Researcher: The target is a response regulator transcription factor from Propionibacteriales, possibly just one domain of it: MSPRMVMRIMDEFRAAPKRRFGRSSPAADRLSPREWEIMNLLAAGRTTEETAAELFLSPTTVRVHVSTVLKKLRVKDRESALRVLRGE

The starting design is a 76-residue minibinder: PPPTEEQIRLYQAARDVLDAAVDREFGPGARKNYGPILPLRRIFGRHLALAGEPISPEDVAAFLALAREEVRKAEQ

Predicted structure:
């Protein structure tokens, strides 16, 4: 891996939102690592399709994981799940 | 645009290697317990995959150096 690629990785990492619902959110502790990644990208405003592309998944797989999150949090829709995960 | 089949293969291979390295270095809960590790691993693996680069032992070492710094910050 080139130094230029490492620099680009770190630039993107520093720009990424870090605290949407990290460890300080008790609800987020109930999510698997894959579920956590998906919900953080959605909370950042990514669409299902953008989230799938970012994580190298199909949009169908993303939707399945979101459905699992809804069941885990006992909420009925994505907006409600995001509010719970944010501690709202 | 959606990733190619080769990019998907490269990303999944990198993810598996990096996740195993994190678990070995920091313990099996670290990916969630240290909030920055998972975004860092995602971004690292994505850049390798988009560049068409298979992950190497040098890449794992570089990743772990970055991850150790993030763990150190989180423990302060």
């Amino acid at each position: 891996m080139s130094p230029r690629m490492v620099m680009r990785i770190m630039d993107e990492f520093r720009a990424a939102p870090k605290r949407r619902f990290g460890r300080s959110s008790p609800a987020a502790d109930r999510l698997s690592p894959r579920e956590w990644e998906i919900m953080n990208l959605l909370a950042a405003g990514r669409t299902t399709e953008e989230t799938a592309a970012e994580l190298f998944l199909s949009p169908t797989t993303v939707r399945v994981h979101v459905s699992t999150v809804l069941k885990k949090l006992r909420v009925k829709d994505r907006e409600s799940a995001l509010r719970v995960l944010r501690g709202e | 645009p959606p990733p190619t089949e080769e990019q998907i293969r490269l990303y999944q291979a990198a993810r598996d290697v990096l996740d195993a390295a994190v678990d070995r270095e920091f313990g099996p809960g670290a990916r969630k317990n240290y909030g920055p590790i998972l975004p860092l691993r995602r971004i690292f693996g994505r850049h390798l995959a988009l560049a068409g680069e298979p992950i190497s032992p040098e890449d794992v070492a570089a990743f772990l150096a970055l991850a150790r710094e993030e763990v150190r910050k989180a423990e302060q």

Where do they meet?

Modeller: The binder's second helix lies against the target's nonpolar M1, I9 and F13 and its acidic E12, E37 and E54. The first helix reaches target F56, which sits in a loop. All structures and changes in binding here are computed, not measured. Each round compares replacements in the binder with the best design so far, the reference.

Researcher: Start with G35E. I claim it binds about as well as the reference. True or false?

Modeller: False; it is predicted to bind better and becomes the reference. This glycine in helix 2 only grazes target R23 and W36. Glutamate packs against target R19 and hydrogen-bonds to its backbone, so the gain plausibly comes from a side chain long enough to reach that loop.

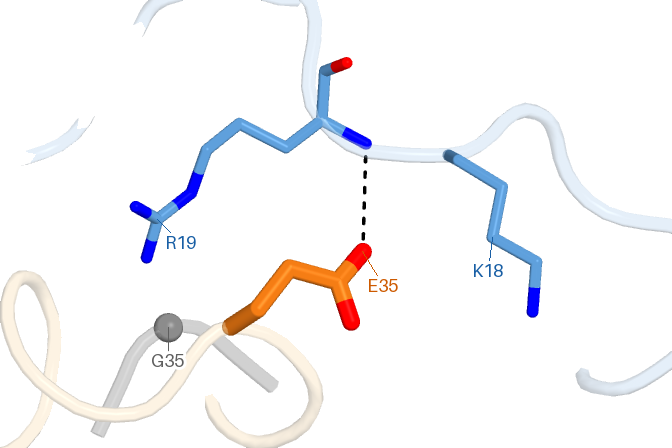
G35E beside target K18 and R19, with the old side chain gray, the new one orange and target residues blue. Only one of the repeated predictions is pictured each time, with dashes for its possible hydrogen bonds; the description keeps to bonds found in a majority of the models.

Researcher: Would K32N with F44I be preferred?

Modeller: No, the reference is predicted to bind better. The binder's loop residue K32 hydrogen-bonds to the backbone of target R19, D29 and L31 and packs on W36, while the shorter asparagine hardly makes contact. I44 still meets target M1 and I9. The loop looks the likelier cause, but either replacement could contribute.

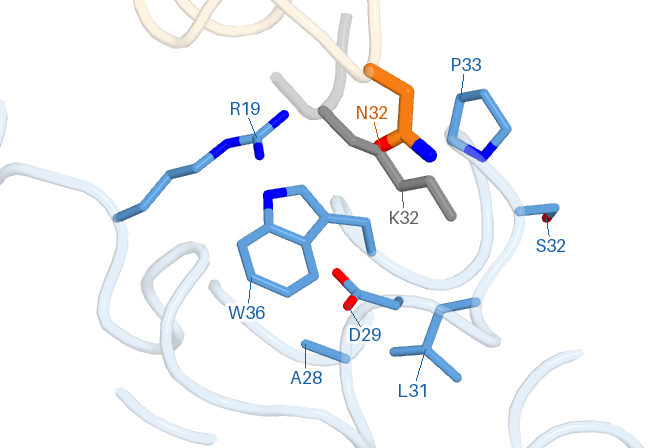
K32N near target R19, D29, L31 and W36.

Researcher: Is R42G likely to harm binding?

Modeller: Yes, it is likely harmful. In helix 2, R42 forms a salt bridge with target E54 and rests against L41 and L55. Glycine gives these up and may also loosen the helix. That apparently outweighs removing a positive charge near the target's own R46.

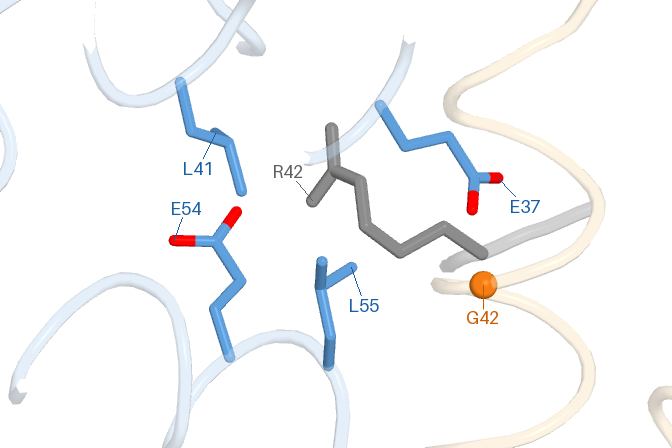
R42G with target E37, L41, E54 and L55.

Researcher: Does R15Y with P39L reduce the binder's hold?

Modeller: No, the predicted hold becomes firmer, and both are kept. R15, in helix 1, puts a positive charge beside target R34. Tyrosine instead packs on that arginine and hydrogen-bonds to target E37, while binder Q12 gains bonds to target R34 and the L55 backbone. L39 keeps proline's contact with target F13 and adds K18. Charge relief and extra packing may both help.

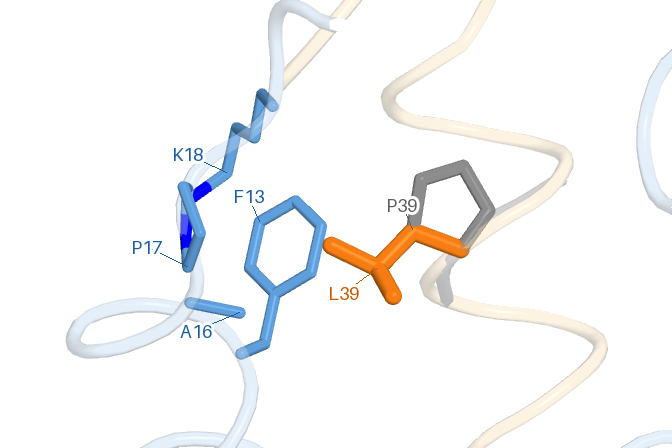
P39L with target F13, A16, P17 and K18.

Researcher: Is P36N with F44H predicted to bind more strongly?

Modeller: No, it appears to bind far more weakly. Both helix 2 positions keep their target partners, F13 for position 36 and M1 and I9 for position 44. However, more polar side chains now face nonpolar ones, which probably makes burial costly. The binder's K32 and N33 also lose hydrogen bonds to the target backbone.

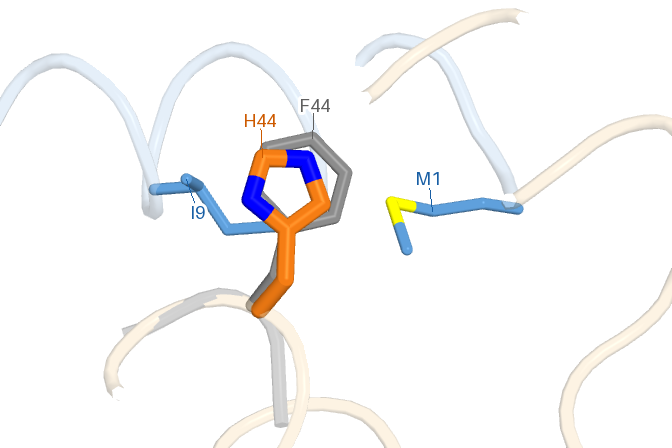
F44H against target M1 and I9.

Researcher: Claim: L40S with R41M binds about as well as the reference.

Modeller: False; it is predicted to bind far worse. Serine still touches target F13, but offers the ring much less nonpolar surface than leucine. R41 only brushes target P33 and E37, and methionine finds no lasting partner. I suspect the lost leucine, though the pair cannot prove it.

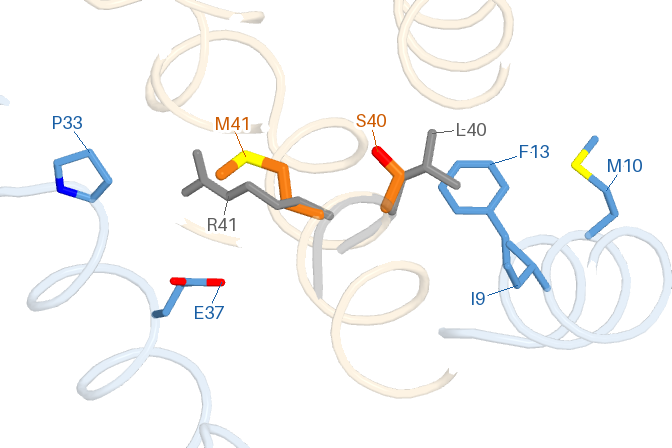
L40S and R41M near target I9, M10, F13, P33 and E37.

Researcher: Would Q12N with P36F be preferred?

Modeller: No, the reference is predicted to bind far better. In it, binder Q12 hydrogen-bonds from helix 1 to target R34 and the backbone of L55 and F56, and binder P36 lies on target F13. Asparagine may fall short and phenylalanine may crowd, but the variant has no reliable modelled placement to check.

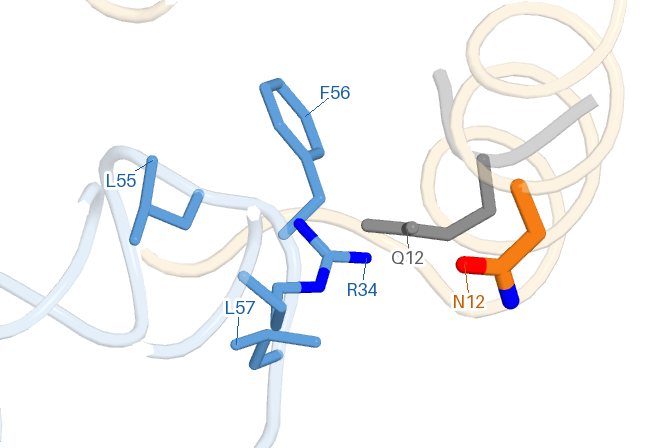
Q12N with target R34, L55, F56 and L57.

Researcher: Is Y15F likely to be harmful?

Modeller: Yes, predicted binding weakens. The ring still packs on target R34, but without the hydroxyl it cannot hydrogen-bond to target E37. As nothing else is replaced, this suggests that tyrosine's polar tip is useful between these charged residues.

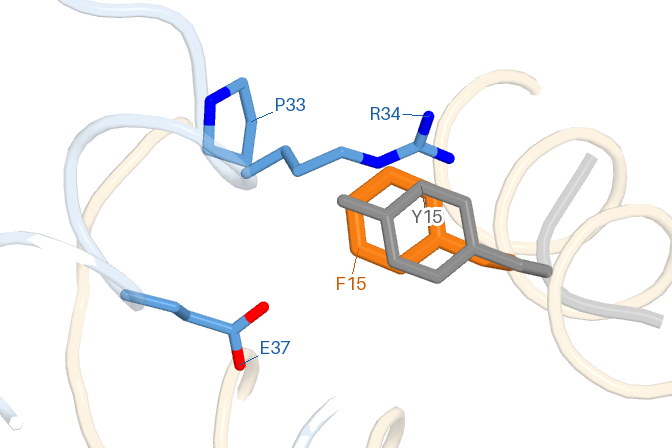
Y15F beside target P33, R34 and E37.

Researcher: Does L39F with E70Y loosen the hold?

Modeller: Yes, the predicted hold is greatly reduced. F39 stays on target F13 and trades K18 for A16. Y70, in helix 3, touches F13 as glutamate does. Binder N33 loses target L31 and W36, and binder P3 loses target A53. Perhaps the added rings crowd F13 and shift the binder.

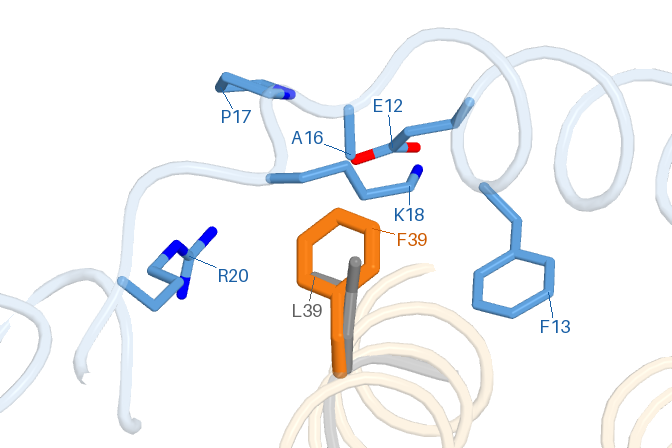
L39F near target F13, A16 and K18.

Researcher: Is L38K with F44I expected to bind more strongly?

Modeller: No, far more weakly. L38, in helix 2, packs on target W36, whereas lysine only skims it, a likely loss of nonpolar burial. I44 again keeps target M1 and I9. Binder Y15 and K32 lose hydrogen bonds too, so the cost may extend beyond the replaced positions.

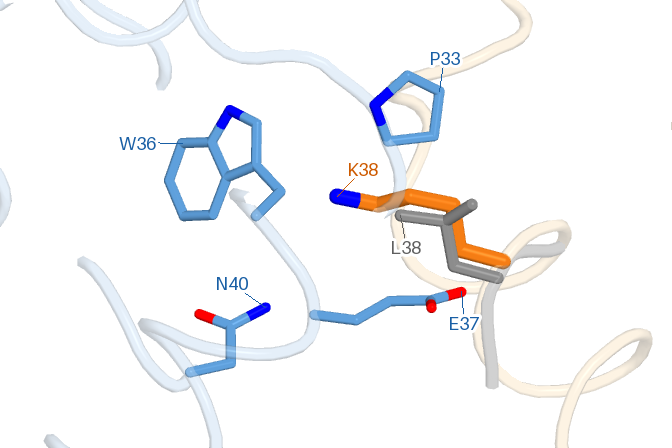
L38K with target P33, W36, E37 and N40.

Researcher: Claim: I43A with F44L matches the reference.

Modeller: False; it is predicted to bind worse. I43 spans target I9, E12 and F13, and alanine no longer reaches F13. L44 retains target M1 and I9, but binder L48 and D59 lose contacts with M1. The smaller side chains probably underfill this patch, despite new contacts elsewhere.

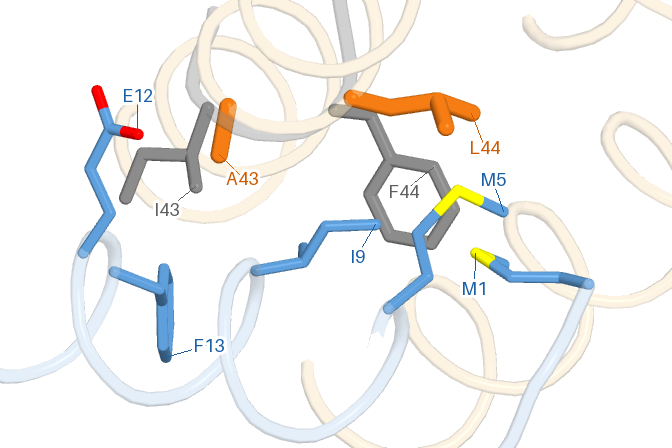
I43A and F44L facing target M1, M5, I9, E12 and F13.

Researcher: Would P3N with G45L be preferred?

Modeller: Yes, it is predicted to bind better and becomes the reference. In the binder's opening loop, P3 packs on target A53 and F56. Asparagine keeps F56 and hydrogen-bonds to the A53 backbone. Position 45 has no persistent target contact either way, though leucine may steady helix 2. Binder R42 regains target E54, while binder Y15 loses its bond to target E37. Neither replacement can take sole credit.

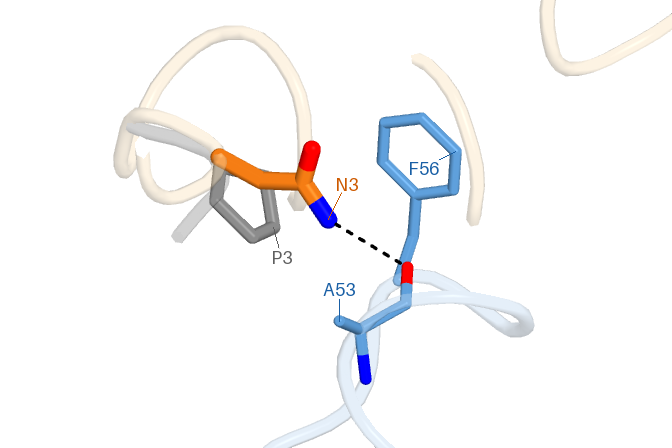
P3N beside target A53 and F56.

Researcher: Is F44H with R46W likely to be harmful?

Modeller: Yes, it is predicted to be very harmful. Histidine loses the packing on target M1 and I9. Tryptophan keeps target F56 and bonds to the E54 backbone, but gives up arginine's salt bridge with target E12. Helix 2 thus loses both nonpolar packing and a charge pair, and either could matter.

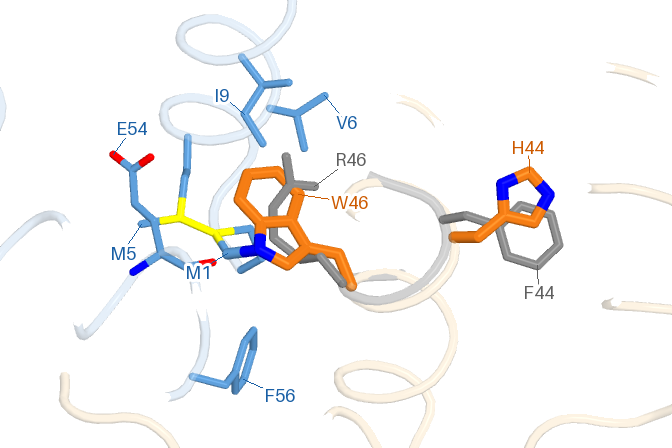
R46W and F44H with target M1, I9, E54 and F56, the old binder laid onto the new pose.

Researcher: Does Y11M with H47N weaken the hold?

Modeller: Yes, greatly, in the prediction. Y11, in helix 1, covers target L55 and F56, while methionine keeps only F56. N47, in helix 2, preserves histidine's hydrogen bond to target E12 and its packing on M5 and I9, but loses R8. The rings may fit more snugly, although these modest changes do not fully explain the drop.

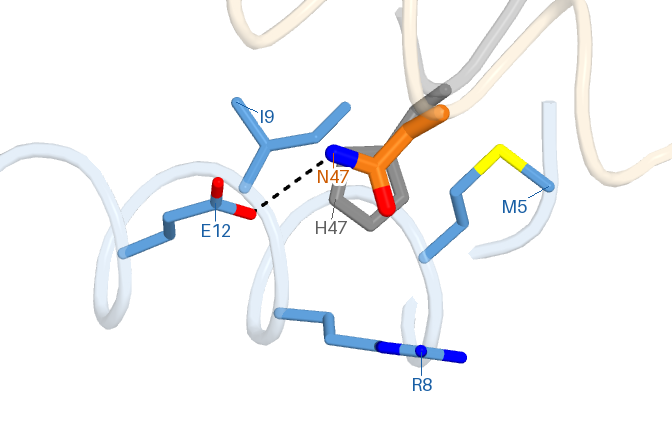
H47N with target M5, R8, I9 and E12.

Researcher: Is Y15H with R46L predicted to bind more strongly?

Modeller: No, it appears far weaker. In the reference, Y15 packs on target R34 and bonds to its backbone, while binder R46 pairs with target E12 and touches F56. Leucine cannot form that salt bridge, and histidine is shorter than tyrosine. The variant's position is too uncertain to say more.

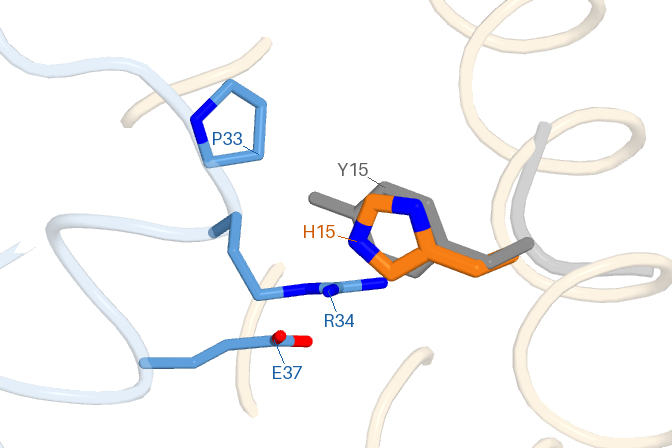
Y15H near target P33, R34 and E37.

Researcher: Claim: N3P with L39P binds about as well as the reference.

Modeller: True, about equally in the prediction, and the reference stays. P3 keeps target F56 but loses the bond to A53, and position 39 moves from target F13 to W36. Binder L38 and L40 pick up target P33 and M10, respectively, perhaps compensating. Both are the starting residues, which hints that Y15 and L45 matter more than their partners in those earlier rounds.

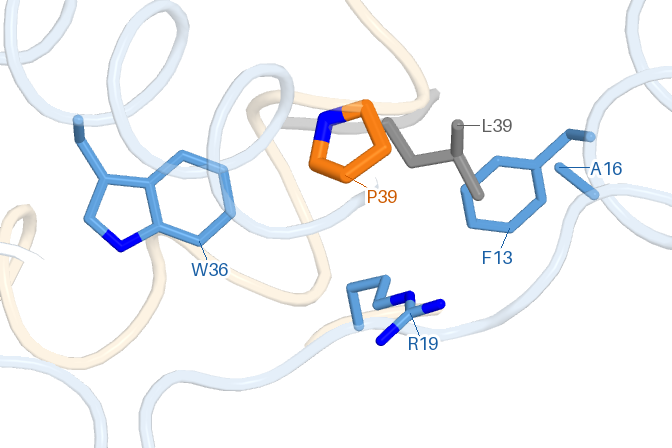
L39P with target F13, A16, R19 and W36.

Researcher: Would Q12N with Y15R be preferred?

Modeller: No, the reference is predicted to bind better. Asparagine loses glutamine's hydrogen bonds to target R34, L55 and F56, probably because it is shorter. Arginine swaps tyrosine's packing and backbone bond at target R34 for a nearby like charge. Both plausibly weaken helix 1's grip.

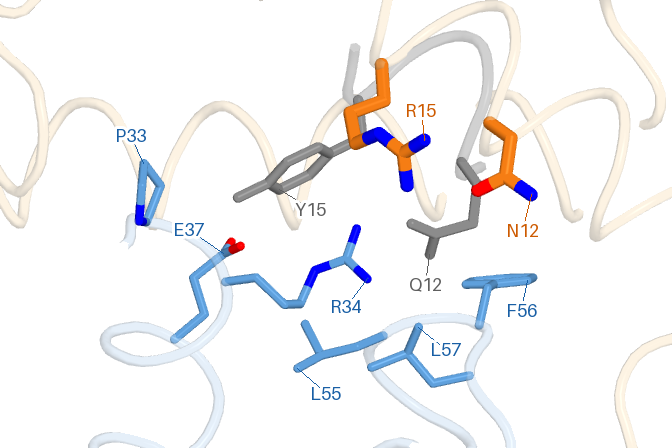
Q12N and Y15R with target R34, E37, L55 and F56.

Researcher: Is R31K with E70I likely to be harmful?

Modeller: No, it is likely beneficial, and both are kept. Neither residue at loop position 31 engages the target steadily. Position 70 packs on target F13 before and after, but isoleucine should suit that ring better than a charged glutamate. Binder P36 also regains target F13, and binder Y15 its bond to target E37. Isoleucine is the plausible contributor, though it is not isolated.

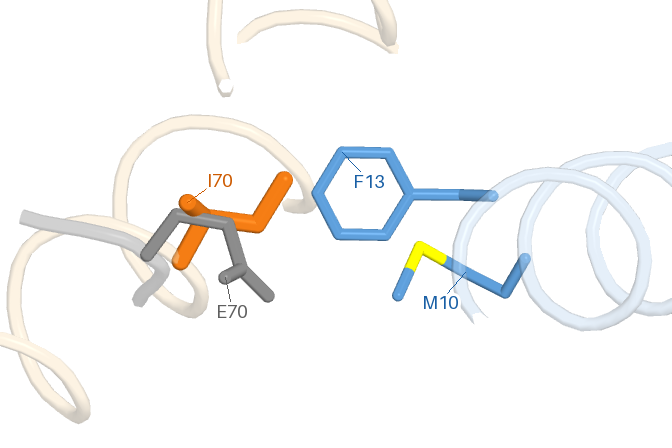
E70I beside target M10 and F13.

Researcher: Which design comes out best overall?

Modeller: That one, carrying P3N, R15Y, R31K, G35E, P39L, G45L and E70I. It has a confidently modelled interface and is predicted to bind far better than the start: PPNTEEQIRLYQAAYDVLDAAVDREFGPGAKKNYEPILLLRRIFLRHLALAGEPISPEDVAAFLALAREIVRKAEQ

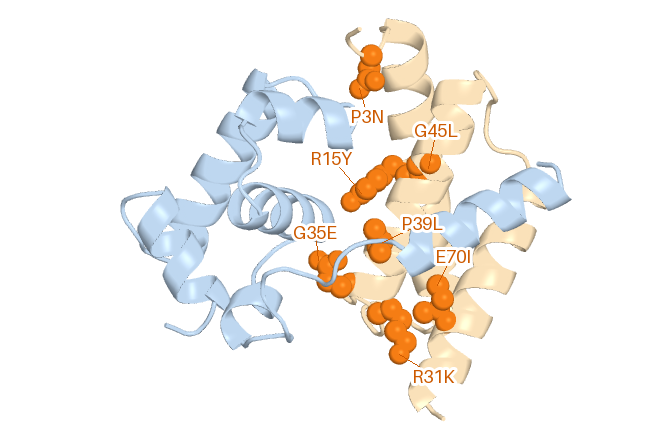
The whole final complex, with the target pale blue, the binder pale orange and side chains that differ from the start as orange spheres.

Researcher: So what does this target want from a binder?

Modeller: The predictions favor nonpolar cover for target M1, I9 and F13, supplied by binder P36, L40, I43, F44 and I70, with binder L38 on target W36. Position 39 can take leucine or proline. Around target R34, L55 and F56, they favor binder Y11, the long amide of Q12, and tyrosine with its hydroxyl at 15. Binder R42 should face target E37 and E54, and binder R46 and H47 should meet target E12. At the edge, binder K32 and E35 have the length to reach the target's loops.

They argue against glycine at 42, a positive charge beside target R34, and small, polar or overly bulky side chains on the nonpolar patch. Most of these preferences rest on paired replacements, so the clearest predicted cases are E35, R42 and Y15, each changed alone.